Side-chain replacements in a minibinder against a PaaI family thioesterase

The target is a PaaI family thioesterase from Euzebya.

Target sequence: MPTLTMDRAETLLADGFSKWVCELDLRFDAITEEGVVMRMPFDPKLCRAGGIVCGQAFMALADTASVFGMWAVAGDIRACTTVDLSTQMMRPISDADVLATTRVLRLGRSMAFVQVLLTADGDPRPAVNAQVTLALV

Starting binder sequence: GKEQMRPVAQAKTEQEGLFLFFDALDEQKEEAEKVGDISKVVKAEDFEEVNPAVLREALRLLEKMEPLGFPFVSHVVEQLRKQLQ

The predicted pose of the binder on its target:
């Protein structure tokens, strides 16, 4: 099966996602057959009062990462749409890049269920737990 | 039919049940494509032994897929609603 490469993932992100998502400047720290680790660089524009990264940024990161995690496990690029996104925001992140680590819980023909854990770079404790359900079209 | 739902009915957790439910639906979709008649492959009574909590969560997700326009999804939603009232 073809493997999602760094170069291909970067092209897909640049060409296949909304301009607003591209403005998050997302990066790939790792791509394997089990999923991806994506990085959202810290930027004050992503913060609410007190320098804390806003929940909307976490949701955008988790949603985007889930698609790449699914593609990495599938070994191909499948059209999909998000039909459910649930987040538990358990601790704040300030002054740090945010890492999104994917785990595909189930990949079928019609649906994928993906967990995305968000952490501050340098802190292994999960800050956000996201569950994303993708319809595969 | 009901036999594809047997593993779903035997699931130990609601999450396992939900995942197995969609595995079974993938099988039923393939069968419906071969038979050419969705209504003969998926019926409300096929779900009667499945935990209602699993059925309700599956219904919630499938309803979000309905705008995509797949006749199989619409039929399954109809049968789930019938089983759950």
């Amino acid at each position: 099966m073809p493997t999602l490469t760094m170069d291909r993932a970067e092209t897909l992100l640049a060409d296949g996602f909304s301009k607003w998502v591209c403005e998050l400047d997302l990066r790939f720290d790792a791509i394997t057959e089990e999923g991806v680790v994506m990085r959202m660089p810290f930027d004050p524009k992503l913060c609410r009062a007190g320098g804390i990264v806003c929940g909307q940024a976490f949701m955008a990161l988790a949603d985007t990462a889930s698609v790449f995690g699914m593609w990495a496990v599938a070994g191909d690029i499948r059209a999909c749409t998000t039909v459910d996104l649930s987040t538990q925001m358990m601790r704040p992140i300030s002054d740090a890049d945010v890492l999104a680590t994917t785990r595909v819980l189930r990949l079928g023909r019609s649906m994928a269920f993906v967990q995305v854990l968000l952490t501050a770079d340098g802190d292994p404790r999960p800050a956000v737990n996201a569950q994303v359900t993708l319809a595969l079209v | 039919g009901k036999e594809q739902m047997r593993p779903v009915a035997q699931a130990k957790t609601e999450q396992e049940g939900l995942f197995l439910f969609f595995d079974a639906l993938d099988e039923q979709k393939e069968e419906a494509e071969k038979v050419g008649d969705i209504s003969k492959v998926v019926k409300a009574e096929d779900f009667e032994e499945v935990n209602p909590a699993v059925l309700r969560e599956a219904l919630r997700l499938l309803e979000k897929m309905e705008p995509l326009g797949f006749p199989f999804v619409s039929h399954v939603v109809e049968q789930l609603r019938k089983q759950l009232q």

All structures and effects described here come from computational prediction of the binding interface, not from measurement.

Introducing Phe19→Leu and Lys29→Glu into the binder's second helix is predicted to raise binding. Leu19 keeps the ring's contacts with target Arg106 and Phe113 but gives up Leu105. Lys29 had no lasting partner, whereas Glu29 forms a salt bridge with target Arg109, as the binder's Glu33 now does too. Charge complementarity may contribute, although the two replacements cannot be separated. This mutant becomes the parent.

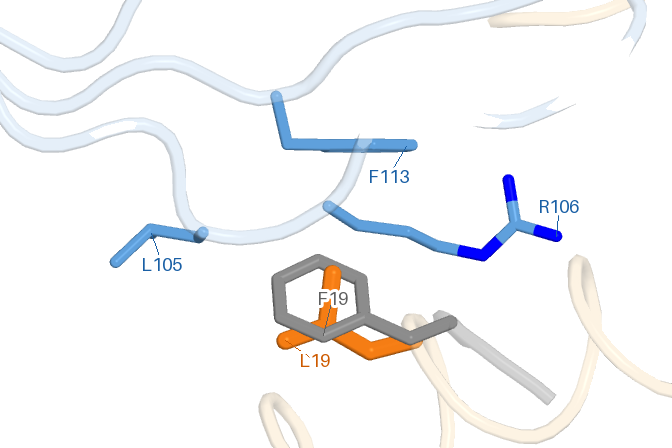
Phe19→Leu beside target Leu105, Arg106 and Phe113, with the old side chain gray, the new one orange and target residues blue. Only one of the repeated predictions is pictured each time, with dashes for its possible hydrogen bonds; the text counts only contacts that most of the models share.

Predicted binding after Arg60→Asn and Phe70→Glu deteriorates sharply. Arg60, in the binder's fourth helix, pairs with target Asp84, and the short, neutral asparagine loses that salt bridge. In the following loop, Phe70 grazes target Leu136 and Val137, while glutamate finds no partner. Either loss could matter, and the parent is kept.

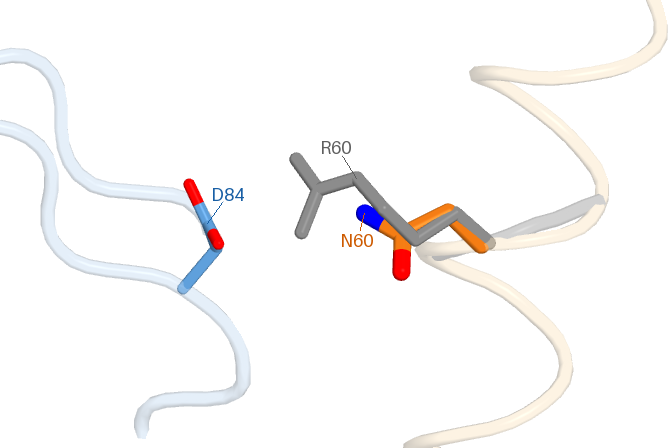
Arg60→Asn with target Asp84.

Introducing Leu19→Gly and Glu33→Phe greatly lowers the binder's predicted affinity. The mutant has no reliable bound structure, so only the parent's contacts can guide an explanation. Glycine removes the side chain lying against target Arg106 and Phe113 and tends to destabilize helices, and phenylalanine cannot replace Glu33's salt bridge with target Arg109.

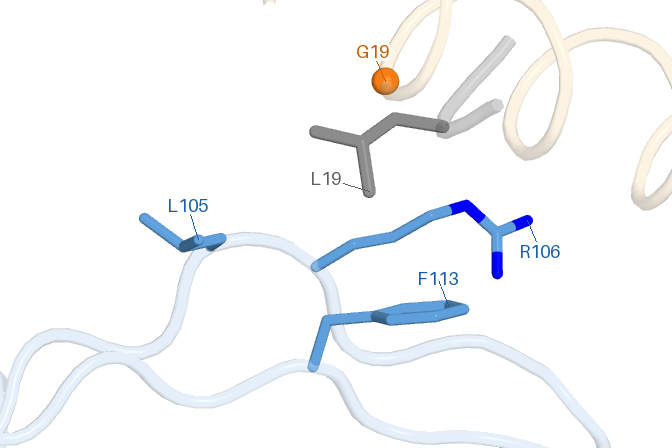
Leu19→Gly with target Leu105, Arg106 and Phe113.

In the modelled complex, the Glu29→Ala, Glu33→Asn mutant binds far less favorably than the parent. Both glutamates pair with target Arg109, and neither neutral successor holds any contact. The result suggests that this loop arginine is best met by carboxylates, without showing which of the two matters more.

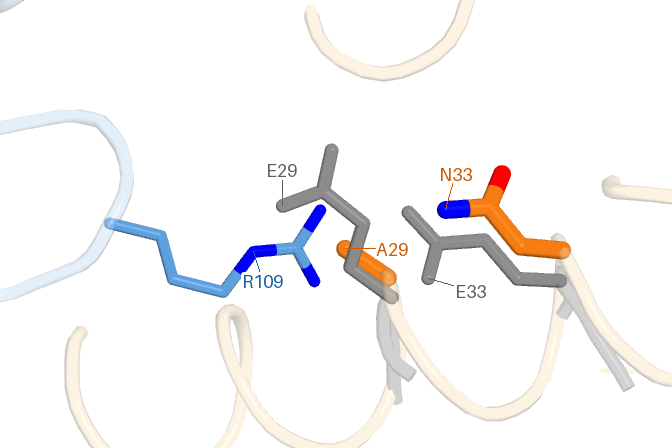
Glu29→Ala and Glu33→Asn with target Arg109.

Introducing Arg60→Asn and Leu61→Met is expected to lower binding greatly, and no dependable complex emerges. In the parent, Leu61 sits against Asp84, Met111, Phe113 and Thr133 on the target's strands. The more flexible methionine may fill that site poorly, but the renewed removal of Arg60's charge could be sufficient explanation.

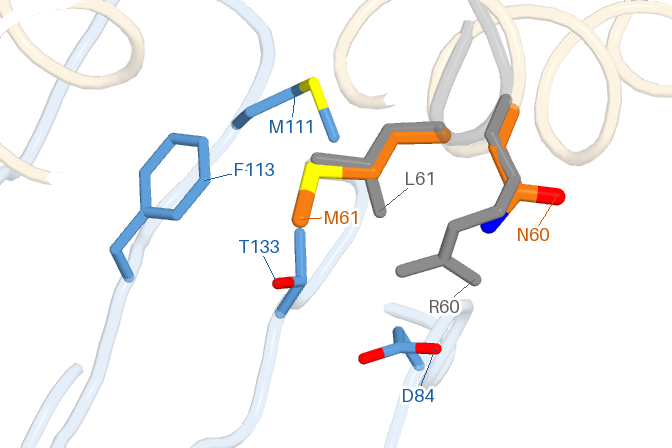
Leu61→Met and Arg60→Asn with target Asp84, Met111, Phe113 and Thr133.

Computed binding after Leu19→Glu and Phe22→Leu falls steeply, again without a trustworthy structure. The parent's Phe22 covers target Arg106, Met111 and Phe113, next to Leu19. Leucine preserves the nonpolar character of position 22, whereas glutamate brings a charge close to the target's aromatic ring. The cost of desolvating that charge is a plausible cause.

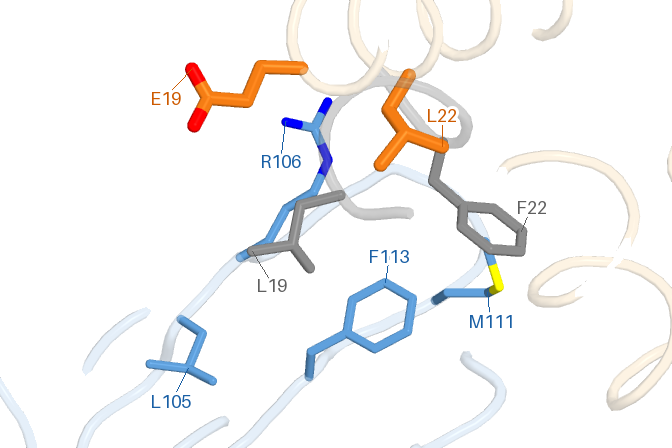
Phe22→Leu and Leu19→Glu with target Leu105, Arg106, Met111 and Phe113.

Introducing Asp26→Asn and Leu62→Val markedly weakens the modelled affinity. Asn26 retains the hydrogen bond to the backbone of target Arg109, but loses the aspartate's packing against that residue and its salt bridge with target Arg106. The binder's Glu29 also loses its bridge to Arg109, and Val62 no longer brushes target Met111. Weaker charge pairing is one possible reading. The parent still carries only the first pair of replacements.

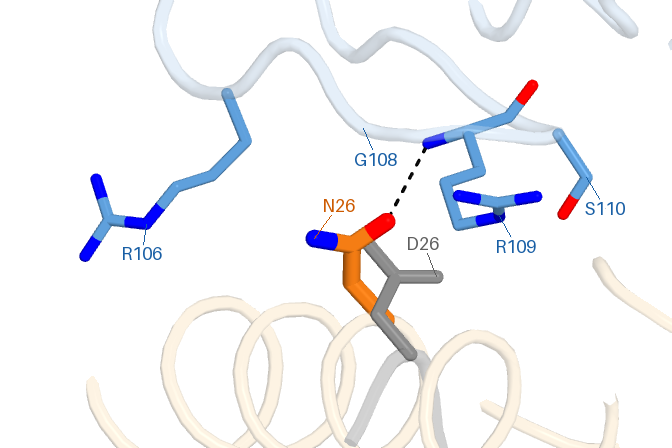
Asp26→Asn with target Arg106, Gly108, Arg109 and Ser110.

The Phe22→Ile, Glu30→Trp mutant is predicted to bind much less favorably than the parent. Ile22 still meets target Met111 and Phe113, but loses Arg106, including a backbone hydrogen bond. Trp30 rests against target Arg109 without the glutamate's salt bridge. In the other contacting helix, the binder's Lys64 loses its hydrogen bond to the backbone of target Val83, so the disturbance appears to spread across the interface.

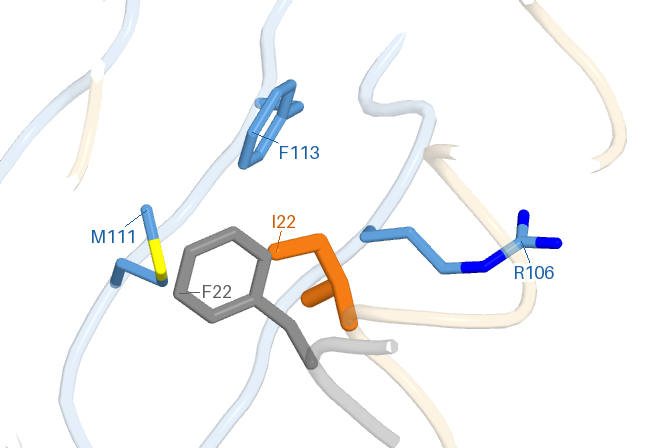
Phe22→Ile with target Arg106, Met111 and Phe113.

Introducing Phe22→Val and Val73→Ile is predicted to strengthen binding. Though much smaller, Val22 still touches target Arg106, Met111 and Phe113. Around it, the binder's Leu18 gains target Phe113, Leu19 reaches Leu105, and Asp26 meets Gly108, suggesting that the helix settles more snugly. The backbone hydrogen bond from position 22 and Asp26's salt bridge, both to Arg106, are lost and so seem dispensable. Ile73, in the fifth helix, adds a faint contact with target Ser110. Both replacements pass into the new parent.

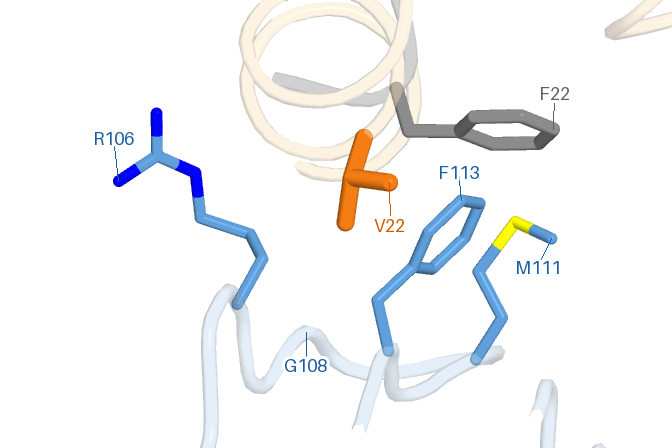
Phe22→Val with target Arg106, Gly108, Met111 and Phe113.

Modelled binding after Leu18→Phe and Phe70→Ile deteriorates severely. Phe18 meets target Phe113 as the leucine did, but Leu19 loses target Leu105 and Phe113, and Val22 loses Arg106. The larger ring may crowd out its neighbors. Ile70 also fails to keep the contact with target Val137, so the cause may lie at either site.

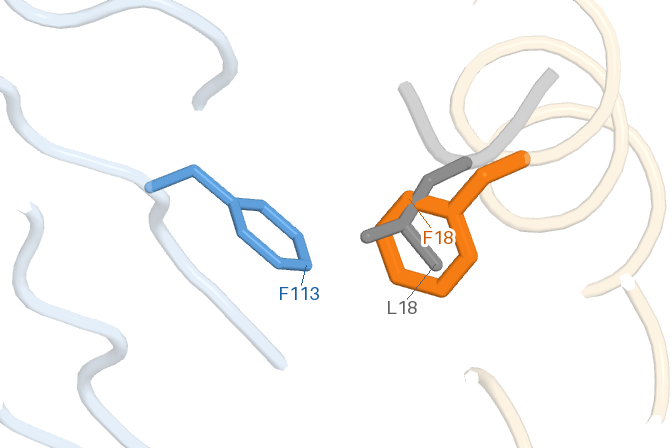
Leu18→Phe with target Phe113.

Introducing Leu20→Gln and Glu29→Arg keeps the predicted affinity about the same. Position 20 only skims target Arg106 with either side chain. Arg29 preserves packing against target Arg109 and a hydrogen bond to Ser110, but exchanges a salt bridge for like charges in proximity, and the binder's Glu30 loses Arg109 too. The contacts do not readily explain this tolerance, though it shows that position 29 need not be acidic. The parent is retained.

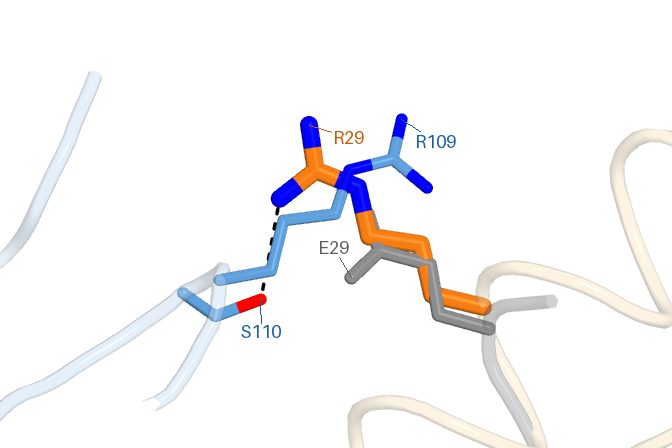
Glu29→Arg with target Arg109 and Ser110.

In the computed complex, the Asp26→Gln, Ile73→Ala mutant binds far less favorably than the parent. Gln26 keeps the hydrogen bond to the backbone of target Arg109 but leaves Gly108, and both Glu29 and Glu30 lose their bridges to Arg109. Ala73 loses the light touch on target Ser110. As with asparagine, a neutral amide at position 26 accompanies a large decline, suggesting that aspartate's charge suits this basic loop, although neither replacement is seen alone.

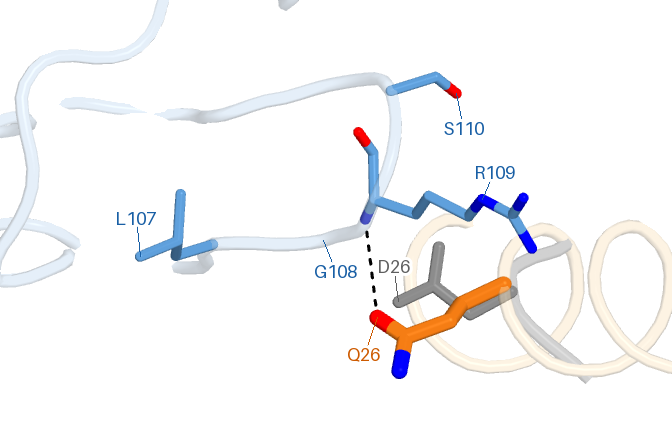
Asp26→Gln with target Leu107, Gly108, Arg109 and Ser110.

Introducing Leu19→Asp and Val22→Phe is expected to reduce binding drastically, with no credible bound arrangement. Phenylalanine has been accommodated at position 22 before, so suspicion falls mainly on aspartate. Like glycine and glutamate, it cannot supply leucine's nonpolar surface to target Leu105, Phe113 and the aliphatic stem of Arg106.

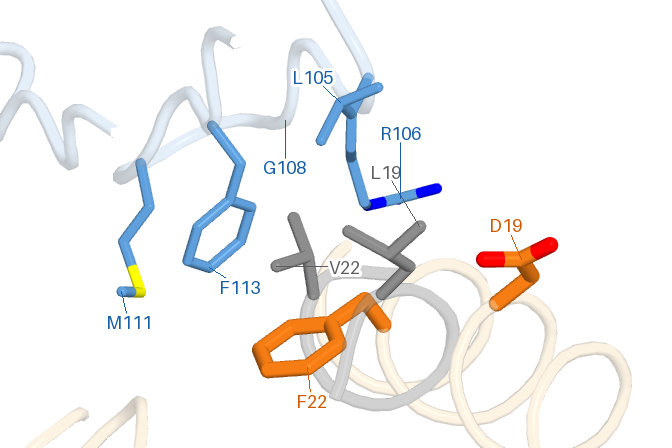
Val22→Phe and Leu19→Asp with target Leu105, Arg106, Gly108, Met111 and Phe113.

Predicted binding after Val22→Phe and Glu30→Asp deteriorates, though less severely. Phe22 restores the backbone hydrogen bond to target Arg106, but Leu18 loses target Phe113 and Asp26 loses Gly108, contacts that arrived with valine. This supports the idea that a small residue lets its neighbors approach. The shorter Asp30 keeps the salt bridge to target Arg109 without the packing, and may share the responsibility.

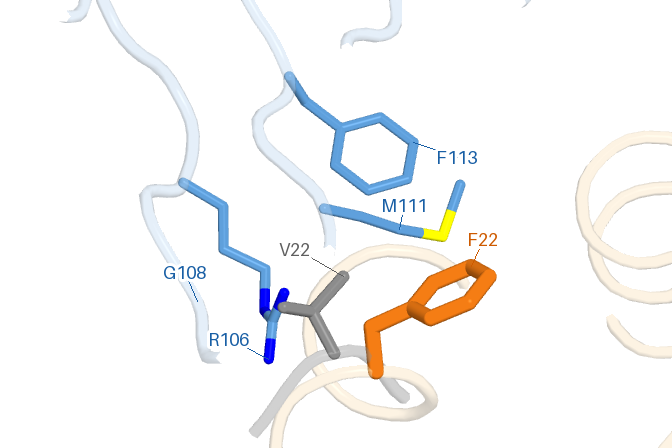
Val22→Phe with target Arg106, Gly108, Met111 and Phe113.

Introducing Gln4→Pro and Phe70→Lys raises the binder's predicted affinity. Position 4, in a loop, has no persistent target contact before or after. Lys70 still lies against target Val137 and adds a hydrogen bond to the backbone of Leu136. Its long chain and terminal amine plausibly combine packing and polar contact in a way that glutamate and isoleucine do not, although an indirect effect of proline remains possible. This mutant becomes the parent.

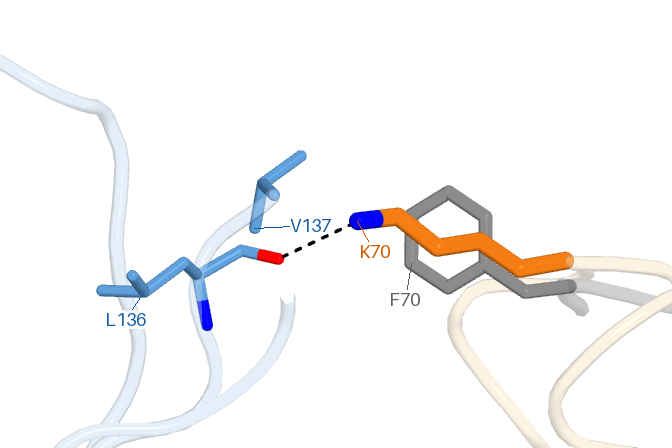
Phe70→Lys with target Leu136 and Val137.

The Arg60→Gln, Met65→Gln mutant is modelled to bind much less favorably than the parent. Gln60, like asparagine, fails to engage target Asp84. Met65 spans target Ser110, Met111 and Ala135, whereas the polar Gln65 keeps only Ala135, and the binder's Leu61 loses Asp84 and Met111. Both charge pairing and nonpolar packing probably suffer, and the parent stands.

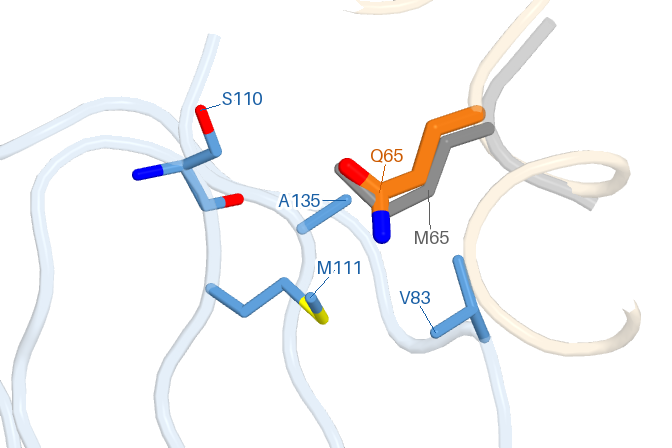
Met65→Gln with target Val83, Ser110, Met111 and Ala135.

The best design carries Gln4→Pro, Phe19→Leu, Phe22→Val, Lys29→Glu, Phe70→Lys and Val73→Ile. It is predicted to bind far better than the starting binder, with a confidently modelled interface.

Final binder sequence: GKEPMRPVAQAKTEQEGLLLFVDALDEQEEEAEKVGDISKVVKAEDFEEVNPAVLREALRLLEKMEPLGKPFISHVVEQLRKQLQ

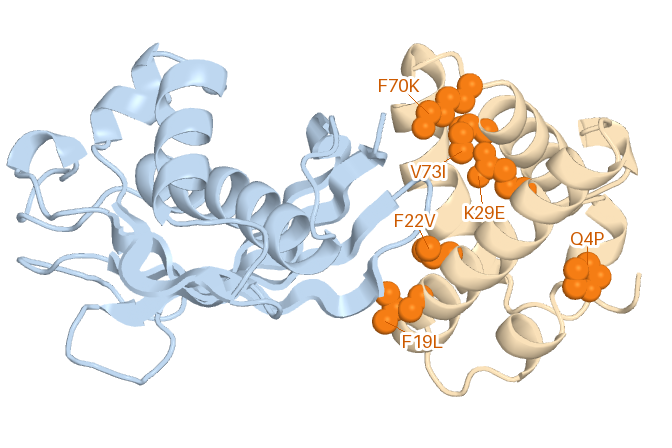
The final complex, with the target pale blue, the binder pale orange and side chains that differ from the start as orange spheres.

Against this target, the predictions favor a nonpolar center flanked by complementary charges, though every preference is inferred from paired replacements. The binder's Leu18, Leu19 and small Val22 cover the target strands around Leu105, Arg106 and Phe113, while Leu61 and Met65 cover the surface around Met111, Thr133 and Ala135. On one flank, binder Asp23, Asp26, Glu29 and Glu33 face target Arg106 and Arg109. On the other, binder Arg60 and Lys64 pair with target Asp84. Lys70 adds packing and a backbone hydrogen bond at the end of the target chain.

The predictions disfavor glycine or an acid at binder position 19, aromatic bulk at 18 and probably 22, neutral amides at 26, 60 or 65, and glutamate or isoleucine at 70. Position 29 tolerates arginine, but stripping the charge from both 29 and 33 is best avoided.